The binder covers a broad, varied surface on a bacterial protein of the phytanoyl-CoA dioxygenase family. At one side, an exposed strand runs beside a helix bearing hydrophobic and acidic residues. A loop rich in tyrosine and asparagine lies in the middle, and a cluster of arginines occupies the other side. The 74-residue minibinder meets these regions with its N-terminal strand and loop, its first helix and its second helix, respectively.

Target sequence: MTPEAVLTHQARVLSQGQRESYFSKGYVVVEAMFGPGELAAIRTVVHEFIERSKQETCSGEVFDLAPGHSADSPRLRRLRRPHQHHPLFWKIASGVLADVAADLVGPDVVFHHSKLNFKWNDGHDQVDWHQDIQFYPNSNYSPVTIGLLL

Starting binder: PGLWYRRPPTAAELRAFIAHLREERDRYREARRNYTGGSWRVISDLDYEVDELEMVIAEAEEDLAEAEEAEARQ

Computed backbone of the complex, before any changes:
């Protein structure tokens, strides 16, 4: 679907200026999408998965491990398909972010996949992470990836 | 939960989607086969992309079979 065709559909979340920025620059940043309570809940769930990963010695269907991973010092590369492992991630993907995707590439979209990417700071227990969530339009096969930076 | 659609796609839309996904998967398979570097991260990322695309293709093929059956009954 062309940018002009997308713009004829009423936006659900984005402003017209945000949509036009996406079409001209190839990206758009949306701030304050989630409130502090929602952010705290997401962070809590992510840390619960980090605790669960301590039981793993090799990569599998849920976790991709990074070098040096152990029960005493967890190191993850990725959490696969978080939306299949906790209802909070499905709520995020299927709600407002699906509407954002439809405002950019739809209105008819399919949720493709999602992952969490991790980076541990050297010599510290602090971890940085973000979620990637990908949607396709039902036609034209030009996907959008939404990066959730918390 | 696997693939999720805001509007159920037609069989024609699913056939084209699957063809596109197969092209993406084949590109990642080729990149993985050709990678001779030692980066664990590159290997992990390429293996992940292939694994995810294979799973999504399988899910879309199931949805295609359902769409084809529904359209044949019309």
């Amino acid at each position: 679907m062309t940018p002009e065709a997308v713009l004829t559909h009423q936006a659900r979340v984005l402003s017209q200026g945000q949509r036009e920025s996406y079409f001209s620059k190839g990206y758009v940043v949306v701030e304050a999408m989630f409130g502090p309570g929602e952010l705290a809940a997401i962070r809590t769930v992510v840390h619960e998965f980090i605790e669960r990963s301590k039981q793993e010695t090799c990569s599998g269907e849920v976790f991709d491990l990074a070098p040096g991973h152990s029960a005493d010092s967890p190191r993850l590369r990725r959490l696969r398909r978080p939306h299949q492992h906790h209802p909070l991630f499905w709520k995020i993907a299927s709600g407002v972010l699906a509407d954002v995707a439809a405002d950019l590439v739809g209105p008819d979209v399919v949720f493709h996949h999602s992952k969490l990417n991790f980076k541990w700071n050297d010599g510290h227990d602090q971890v940085d992470w973000h979620q990637d969530i990908q949607f396709y339009p039902n036609s034209n096969y030009s996907p959008v990836t939404i990066g959730l930076l918390l | 939960p696997g693939l999720w659609y805001r509007r159920p796609p037609t069989a024609a839309e699913l056939r084209a989607f699957i063809a596109h996904l197969r092209e993406e998967r084949d590109r990642y398979r080729e990149a993985r086969r050709n990678y001779t570097g030692g980066s664990w991260r590159v290997i992990s990322d390429l293996d992940y992309e292939v694994d995810e695309l294979e799973m999504v293709i399988a899910e879309a093929e199931e949805d295609l079979a359902e769409a084809e059956e529904a359209e044949a009954r019309q």

Every structure here, and every gain, loss or tie, is a computational estimate and not a measurement. Each trial mutates the incumbent, the best binder so far, and is compared with it. Mutations are always in the binder, and contact partners belong to the target.

## Trial 1: Y5R

Y5, in the loop after the binder's strand, packs on target V110. With arginine there, predicted affinity decreases.

R5 forms a salt bridge with target D99, hydrogen-bonds to the backbone of S94 and G95, and packs and pairs backbones with V109. These favorable-looking contacts do not explain the loss, so the starting design stays.

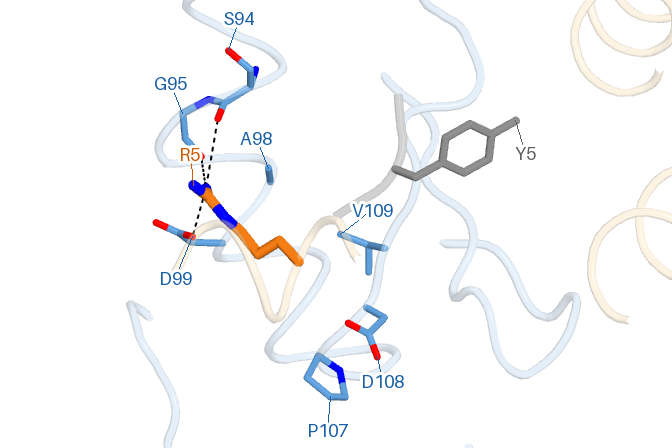
Y5R near target S94, D99 and V109, with the old binder laid onto the new pose, the old side chain gray, the new one orange and target residues blue. Dashes in these pictures mark polar contacts in a single prediction; the text follows the consensus of the predictions, so the two can differ.

## Trial 2: Y48W, E52A, E59T

In the second helix, Y48 packs on target R78, R80 and K115, E52 makes a salt bridge with R81, and E59 grazes Q84. The variant comes out behind in the prediction.

W48 keeps the tyrosine's partners and adds target H113, while A52 and T59 make no lasting contact. Binder D51 picks up R81, but removing acids beside a basic patch may still be the cost.

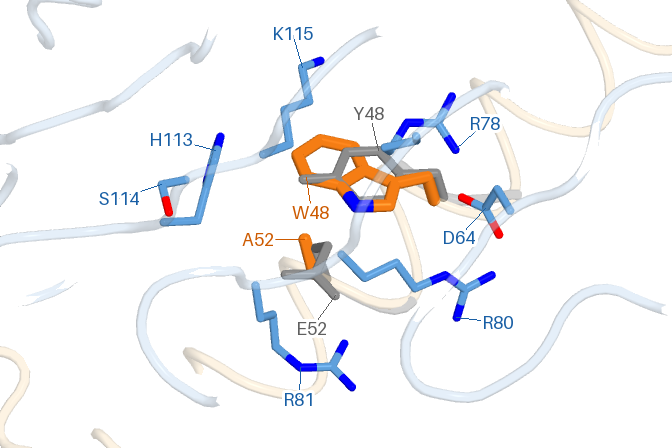
Y48W and E52A with target R78, R80, R81, H113 and K115.

## Trial 3: R6F

Loop residue R6 forms a salt bridge with target D99 and pairs backbones with V109, though it also lies against the like-charged R12. Phenylalanine here is expected to hurt.

F6 keeps the backbone pairing and packs on target A98 and V109. The salt bridge was probably worth more than this packing and the relief from repulsion.

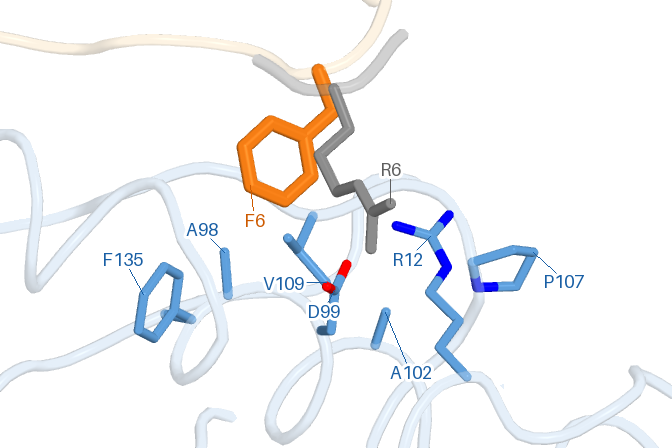
R6F among target R12, A98, D99 and V109.

## Trial 4: W4L, A16S, D45E, E59S

On the strand, W4 packs on target W90, A98 and F111 and pairs backbones with F111. In the helices, A16 touches target Y141, D45 bridges to R77 and R78, and E59 brushes Q84. Predicted affinity decreases sharply.

L4 still finds hydrophobic partners but loses the backbone pairing, and binder F17 leaves target V110. S16 adds a hydrogen bond to Y141, E45 preserves the salt bridges, and S59 makes no steady contact. A loosened strand is a plausible cause, though no mutation is tested alone.

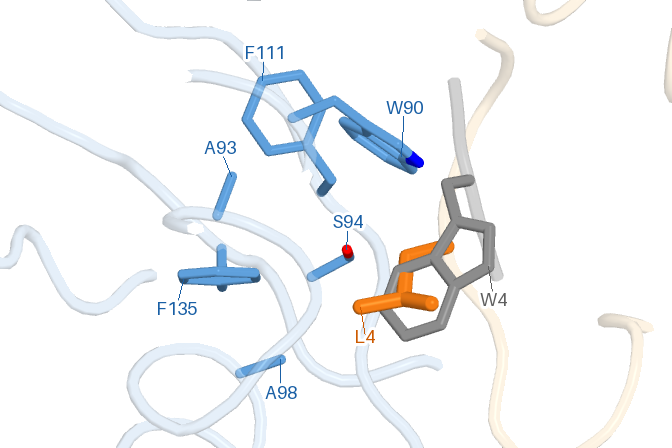
W4L beside target W90, S94, F111 and F135.

## Trial 5: F17N

F17, in the first helix, packs on target V110, Y136 and Y141. The asparagine variant comes out ahead in the prediction and becomes the incumbent.

N17 packs on target Y136, N140 and Y141 and hydrogen-bonds to the backbone of N138 and Y141. A small amide can satisfy exposed loop backbone as a phenyl ring cannot, which likely explains the gain. Binder L21 and E24 now also engage Y141. The strand sits differently in this model too, with Y5 taking over contacts near target A98 and V109.

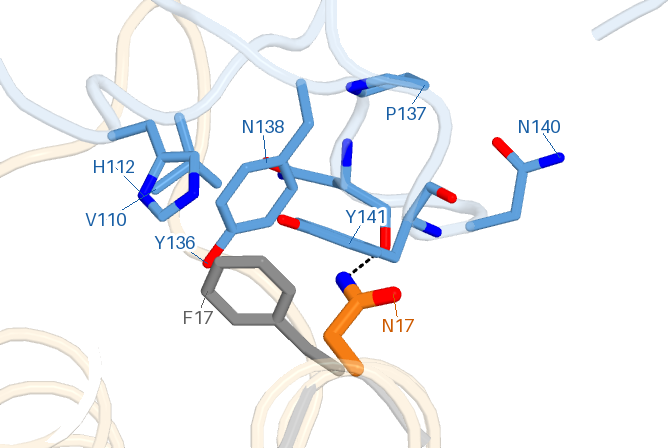
F17N against target Y136, N138, N140 and Y141.

## Trial 6: Y5F, N17Q, E49K, V56A

Y5 now packs on target A98 and V109, and N17 grips the loop backbone. In the second helix, E49 forms a salt bridge with target K115 and V56 rests on H112. Together, the mutations are expected to hurt badly.

No reliable pose emerges, so new contacts cannot be read. Lengthening the amide at 17 or placing a lysine opposite target K115 could each contribute.

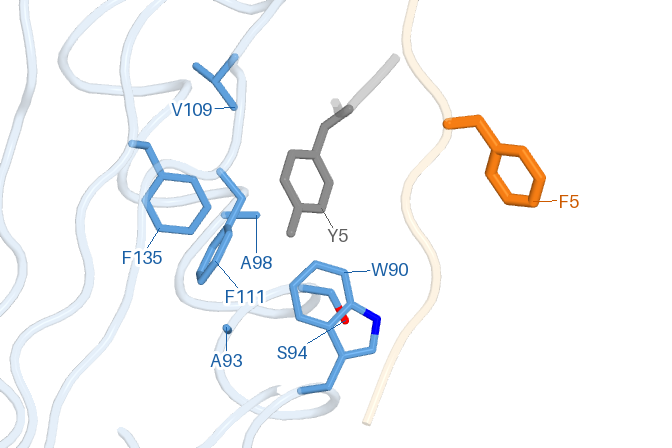
Y5F near target W90, A98 and V109, with the variant laid onto the earlier design's pose.

## Trial 7: W4Y

In the incumbent, W4 only skims target V109 and V110. Predicted affinity is essentially unchanged by tyrosine, and the incumbent stays.

Y4 packs on target V110, and binder Y5 gains packing on R12, D99 and A102, while N17 loses some against the loop. The gains and losses may simply cancel.

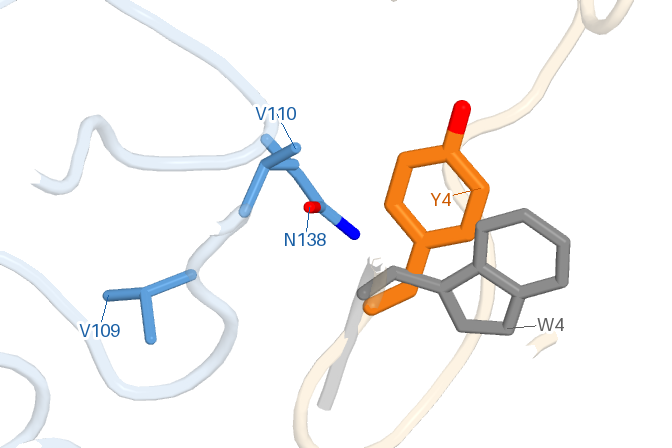
W4Y next to target V109, V110 and N138.

## Trial 8: E13H, H20Y, Y48V, M55A

In the first helix, E13 packs on target N138 and S139, and H20 on Y141. In the second, Y48 lies on R78, R80 and K115, and M55 on R81. This set comes out far behind in the prediction.

The binder cannot be placed with confidence. Shrinking positions 48 and 55 may remove support from the long basic side chains, but the first-helix changes could matter as well.

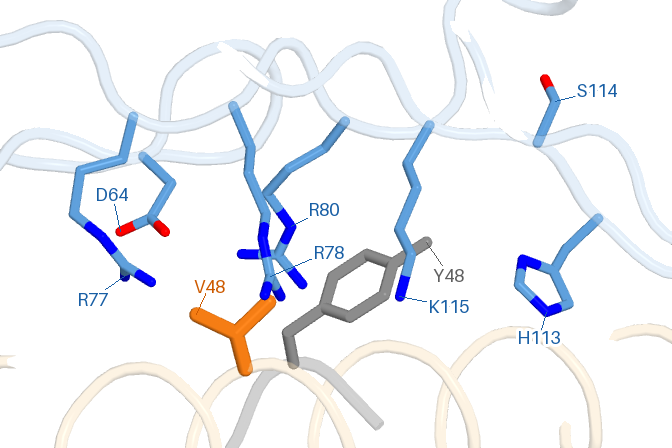
Y48V facing target R78, R80 and K115.

## Trial 9: L21N

L21 packs on target Y141 from the first helix. Changing it to asparagine brings a large decrease in predicted affinity.

N21 has only glancing contact with target H112 and Y136, and binder N17 loses its hydrogen bonds to the backbone of N138 and Y141. Leucine's hydrophobic contact apparently steadies the helix so that those bonds can form.

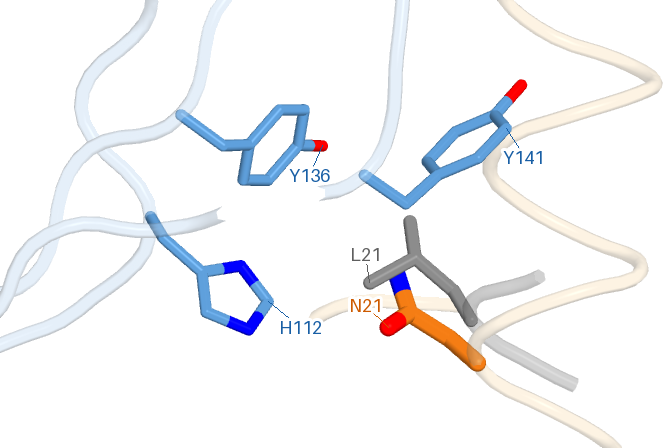
L21N with target H112, Y136 and Y141.

## Trial 10: R7P, R41Y, S44M

Loop residue R7 makes a salt bridge with target D108 and a backbone hydrogen bond to N138. In the second helix, R41 lies against the like-charged R77, and S44 hydrogen-bonds to R78. The combination is expected to hurt severely.

The modelled pose is too uncertain to interpret. Proline removes a charge and a backbone NH, and methionine replaces a small hydroxyl with bulk, so either might be responsible.

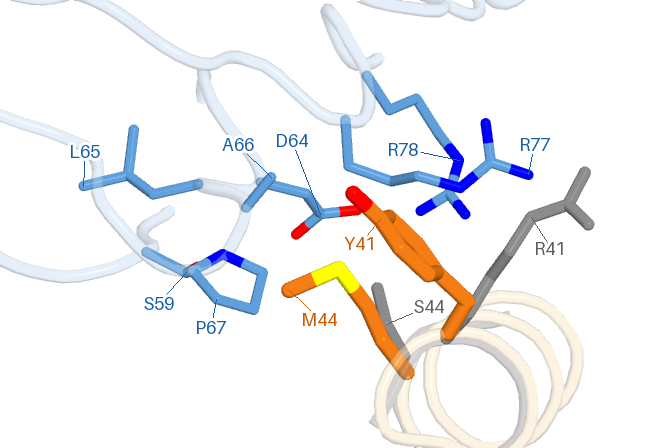
S44M and R41Y near target D64, P67, R77 and R78.

## Trial 11: Y5R, V50I, D51R, M55L

Y5 packs on target A98 and V109 and pairs backbones with V109. In the second helix, V50 has no lasting partner, D51 bridges to target R80, and M55 packs on R81. Predicted affinity increases, and all four mutations are carried forward.

R5 retains the tyrosine's contacts and adds a salt bridge to target D99 and a hydrogen bond to the S94 backbone, despite nearby R12. I50 stays off the interface, R51 hardly reaches R80, and L55 still covers R81. Y5R alone lost in trial 1, so either the changed background suits it or the other mutations supply the gain.

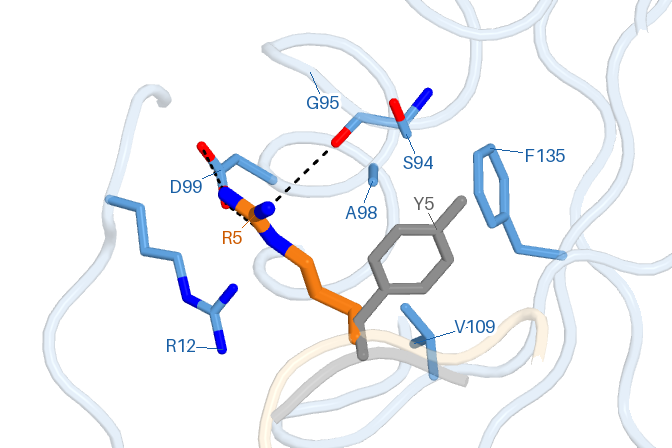
Y5R among target R12, S94, A98, D99 and V109.

## Trial 12: R5K, N17F, L55I

R5 engages target S94, A98, D99 and V109, N17 bonds to the backbone of N138 and Y141, and L55 packs on R81. In the prediction, this variant comes out behind.

K5 keeps the salt bridge but lets go of target S94 and A98, and I55 still touches R81. F17 packs on the tyrosines without the hydrogen bonds, while binder L21 and E24 lose Y141. Given trial 5, the reversion at 17 is the leading suspect.

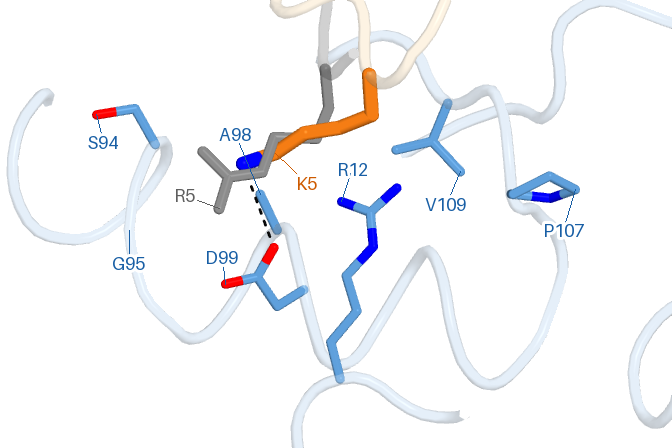
R5K near target R12, S94, D99 and V109.

## Trial 13: P9I, E13L, L21I, R51I

P9 in the loop and E13 in the first helix both pack on target N138. L21 rests on Y141, and R51 grazes R80. These substitutions are expected to hurt.

I9 keeps target N138, L13 draws away from it, I21 packs on Y136 and Y141, and I51 remains marginal. Binder L3 and R5 lose their backbone pairing with target F111 and V109, hinting that the damage spreads to the strand.

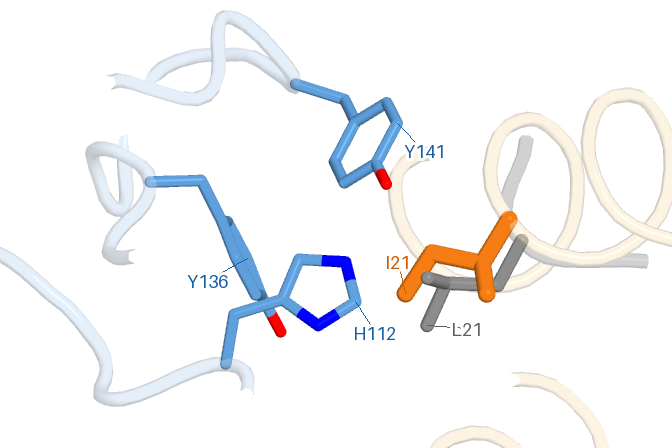
L21I beside target H112, Y136 and Y141.

## Trial 14: W4Y, G38S, R41D

W4 now packs on target V110. G38, in the loop between the helices, has no steady partner, and R41 sits near the like-charged R77. The variant comes out ahead in the prediction and takes over as incumbent.

Y4 packs on target D108 and N138, and the strand shifts so that binder P1 meets F111 and L3 meets S94 and F135. S38 stays clear of the target, and D41 only brushes R77. Since W4Y alone was neutral earlier, relief of repulsion at 41 is an attractive explanation, though an unproven one.

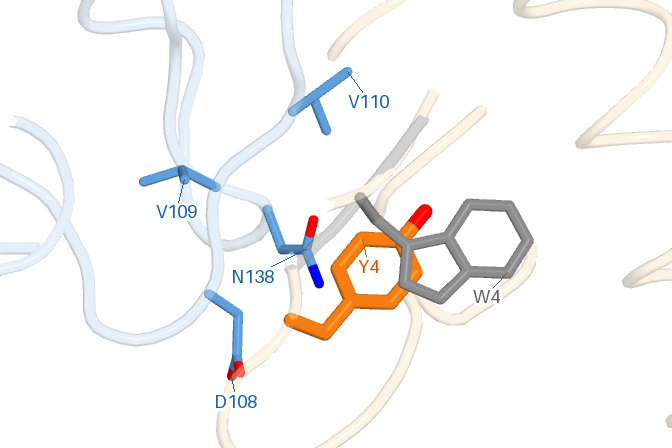
W4Y near target D108, V110 and N138, with the old binder laid onto the new pose.

## Trial 15: L3A, E52Y, L55N

On the strand, L3 packs on target W90, S94 and F135 and pairs backbones with V109. E52 bridges to R81 and touches H113, while L55 lies on R81. Predicted affinity decreases steeply.

No dependable pose results. Removing a hydrophobic anchor from the strand and a salt bridge from the second helix probably weakens both sides of the interface at once.

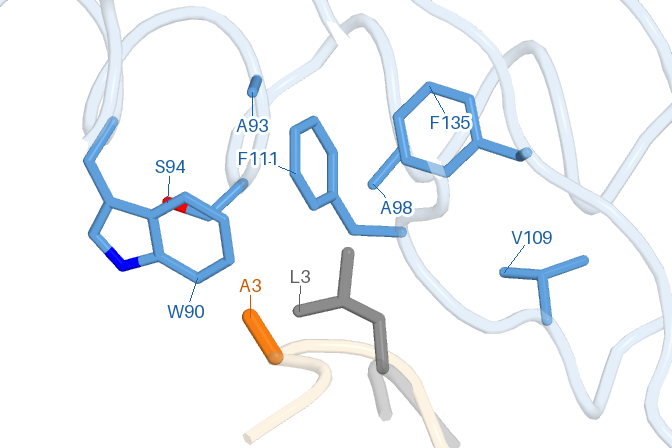
L3A facing target W90, S94, V109 and F135.

## Trial 16: L55Q

L55 packs on target R81 from the second helix. A glutamine in its place is expected to hurt.

Q55 hydrogen-bonds to R81 instead, and binder R6 loses its salt bridge with target D108. An exposed hydrogen bond competes with water and may be worth less than nonpolar packing along the arginine.

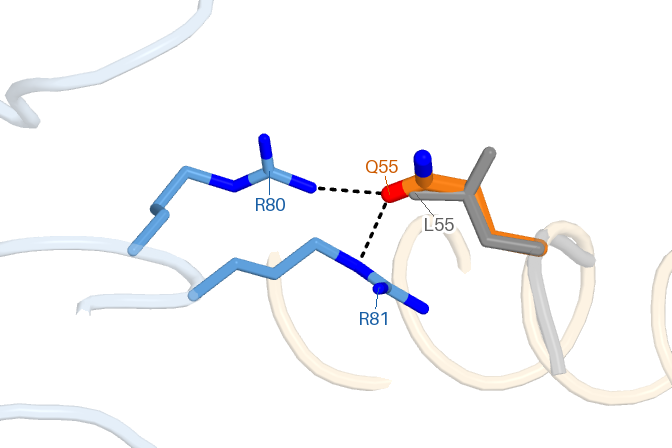
L55Q with target R80 and R81.

## Trial 17: R5H, A16R, E52D, L55D

R5 now forms salt bridges with target D99 and D103 and packs on R12, A102 and P107. A16 has no stable contact, E52 engages R81 and H113, and L55 packs on R81. The prediction puts this variant behind the incumbent.

H5 hydrogen-bonds to target R12 and D99 without the salt bridges, and R16 reaches the S139 backbone. D52 keeps its partners, while D55 trades packing for a salt bridge with R80. The new polar contacts seemingly fail to repay the losses at 5 and 55.

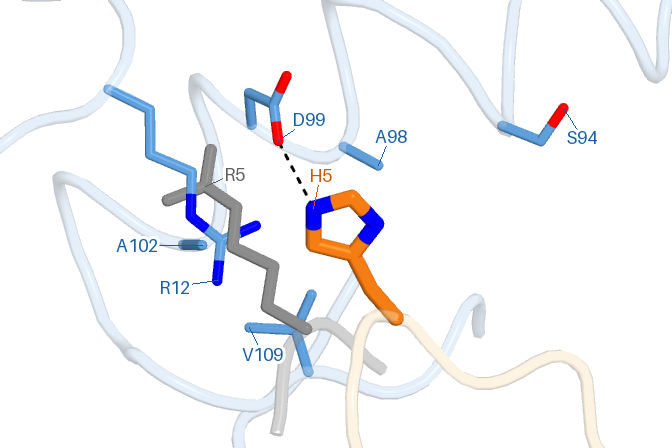
R5H near target R12, A98, D99 and V109, with the old binder laid onto the new pose.

## Trial 18: N17D

N17 packs on target Y136 and Y141 and hydrogen-bonds to the backbone of P137, N138 and Y141. With aspartate, predicted affinity decreases.

D17 retains only the packing on Y136. It has nearly the same shape as asparagine but cannot donate hydrogen bonds to backbone carbonyls, which suggests that the amide itself matters.

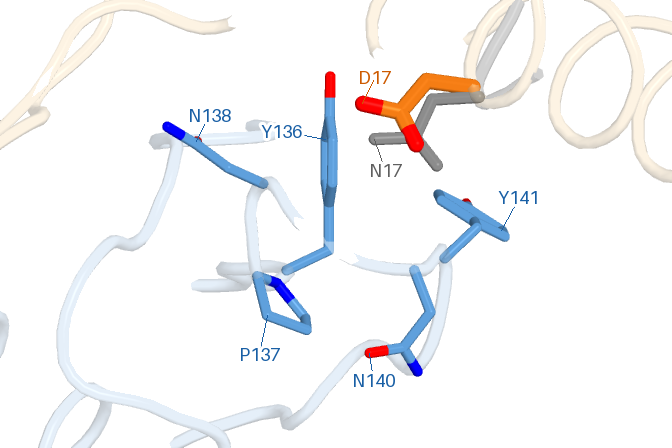
N17D against target Y136, P137, N138 and Y141.

## What this target wants

The best design is the one from trial 14, carrying W4Y, Y5R, F17N, G38S, R41D, V50I, D51R and M55L. It comes out far ahead of the start in the prediction, with a confidently modelled interface.

Final binder: PGLYRRRPPTAAELRANIAHLREERDRYREARRNYTGSSWDVISDLDYEIRELELVIAEAEEDLAEAEEAEARQ

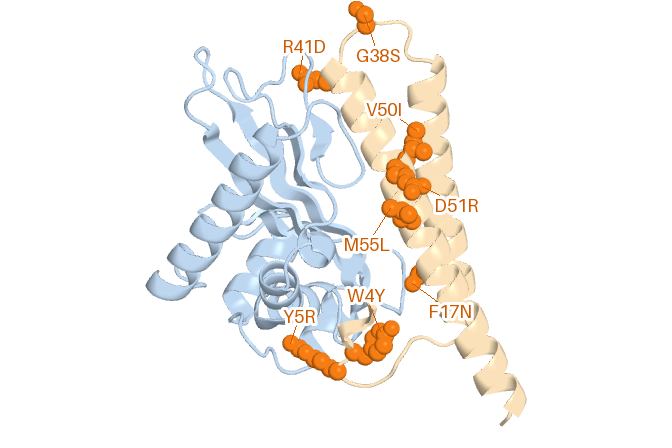
The final complex, with the target pale blue, the binder pale orange and side chains that differ from the start as orange spheres.

At the N-terminus, the predictions favor a strand that pairs with target V109 and F111, with nonpolar P1 and L3 against W90 and its neighbors. Behind it, binder R5 and R6 meet target D99, D103 and D108. This segment shifts between models, so the value of a mutation here may depend on its background.

The clearest preferences, supported by single mutations, lie in the first helix: asparagine at 17 to bond with the target's loop backbone, and hydrophobic leucine at 21 against Y141.

Along the second helix, the favored design meets the target's arginines with acids at 45, 52 and 59, a small hydroxyl at 44, aromatics at 40 and 48, and leucine at 55. Only the last of these was tested alone.

The predictions argue against phenylalanine at 6, phenylalanine or aspartate at 17, and polar amides at 21 or 55. Less directly, they discourage shrinking the side chains at 3 and 48 or giving up the acid at 52.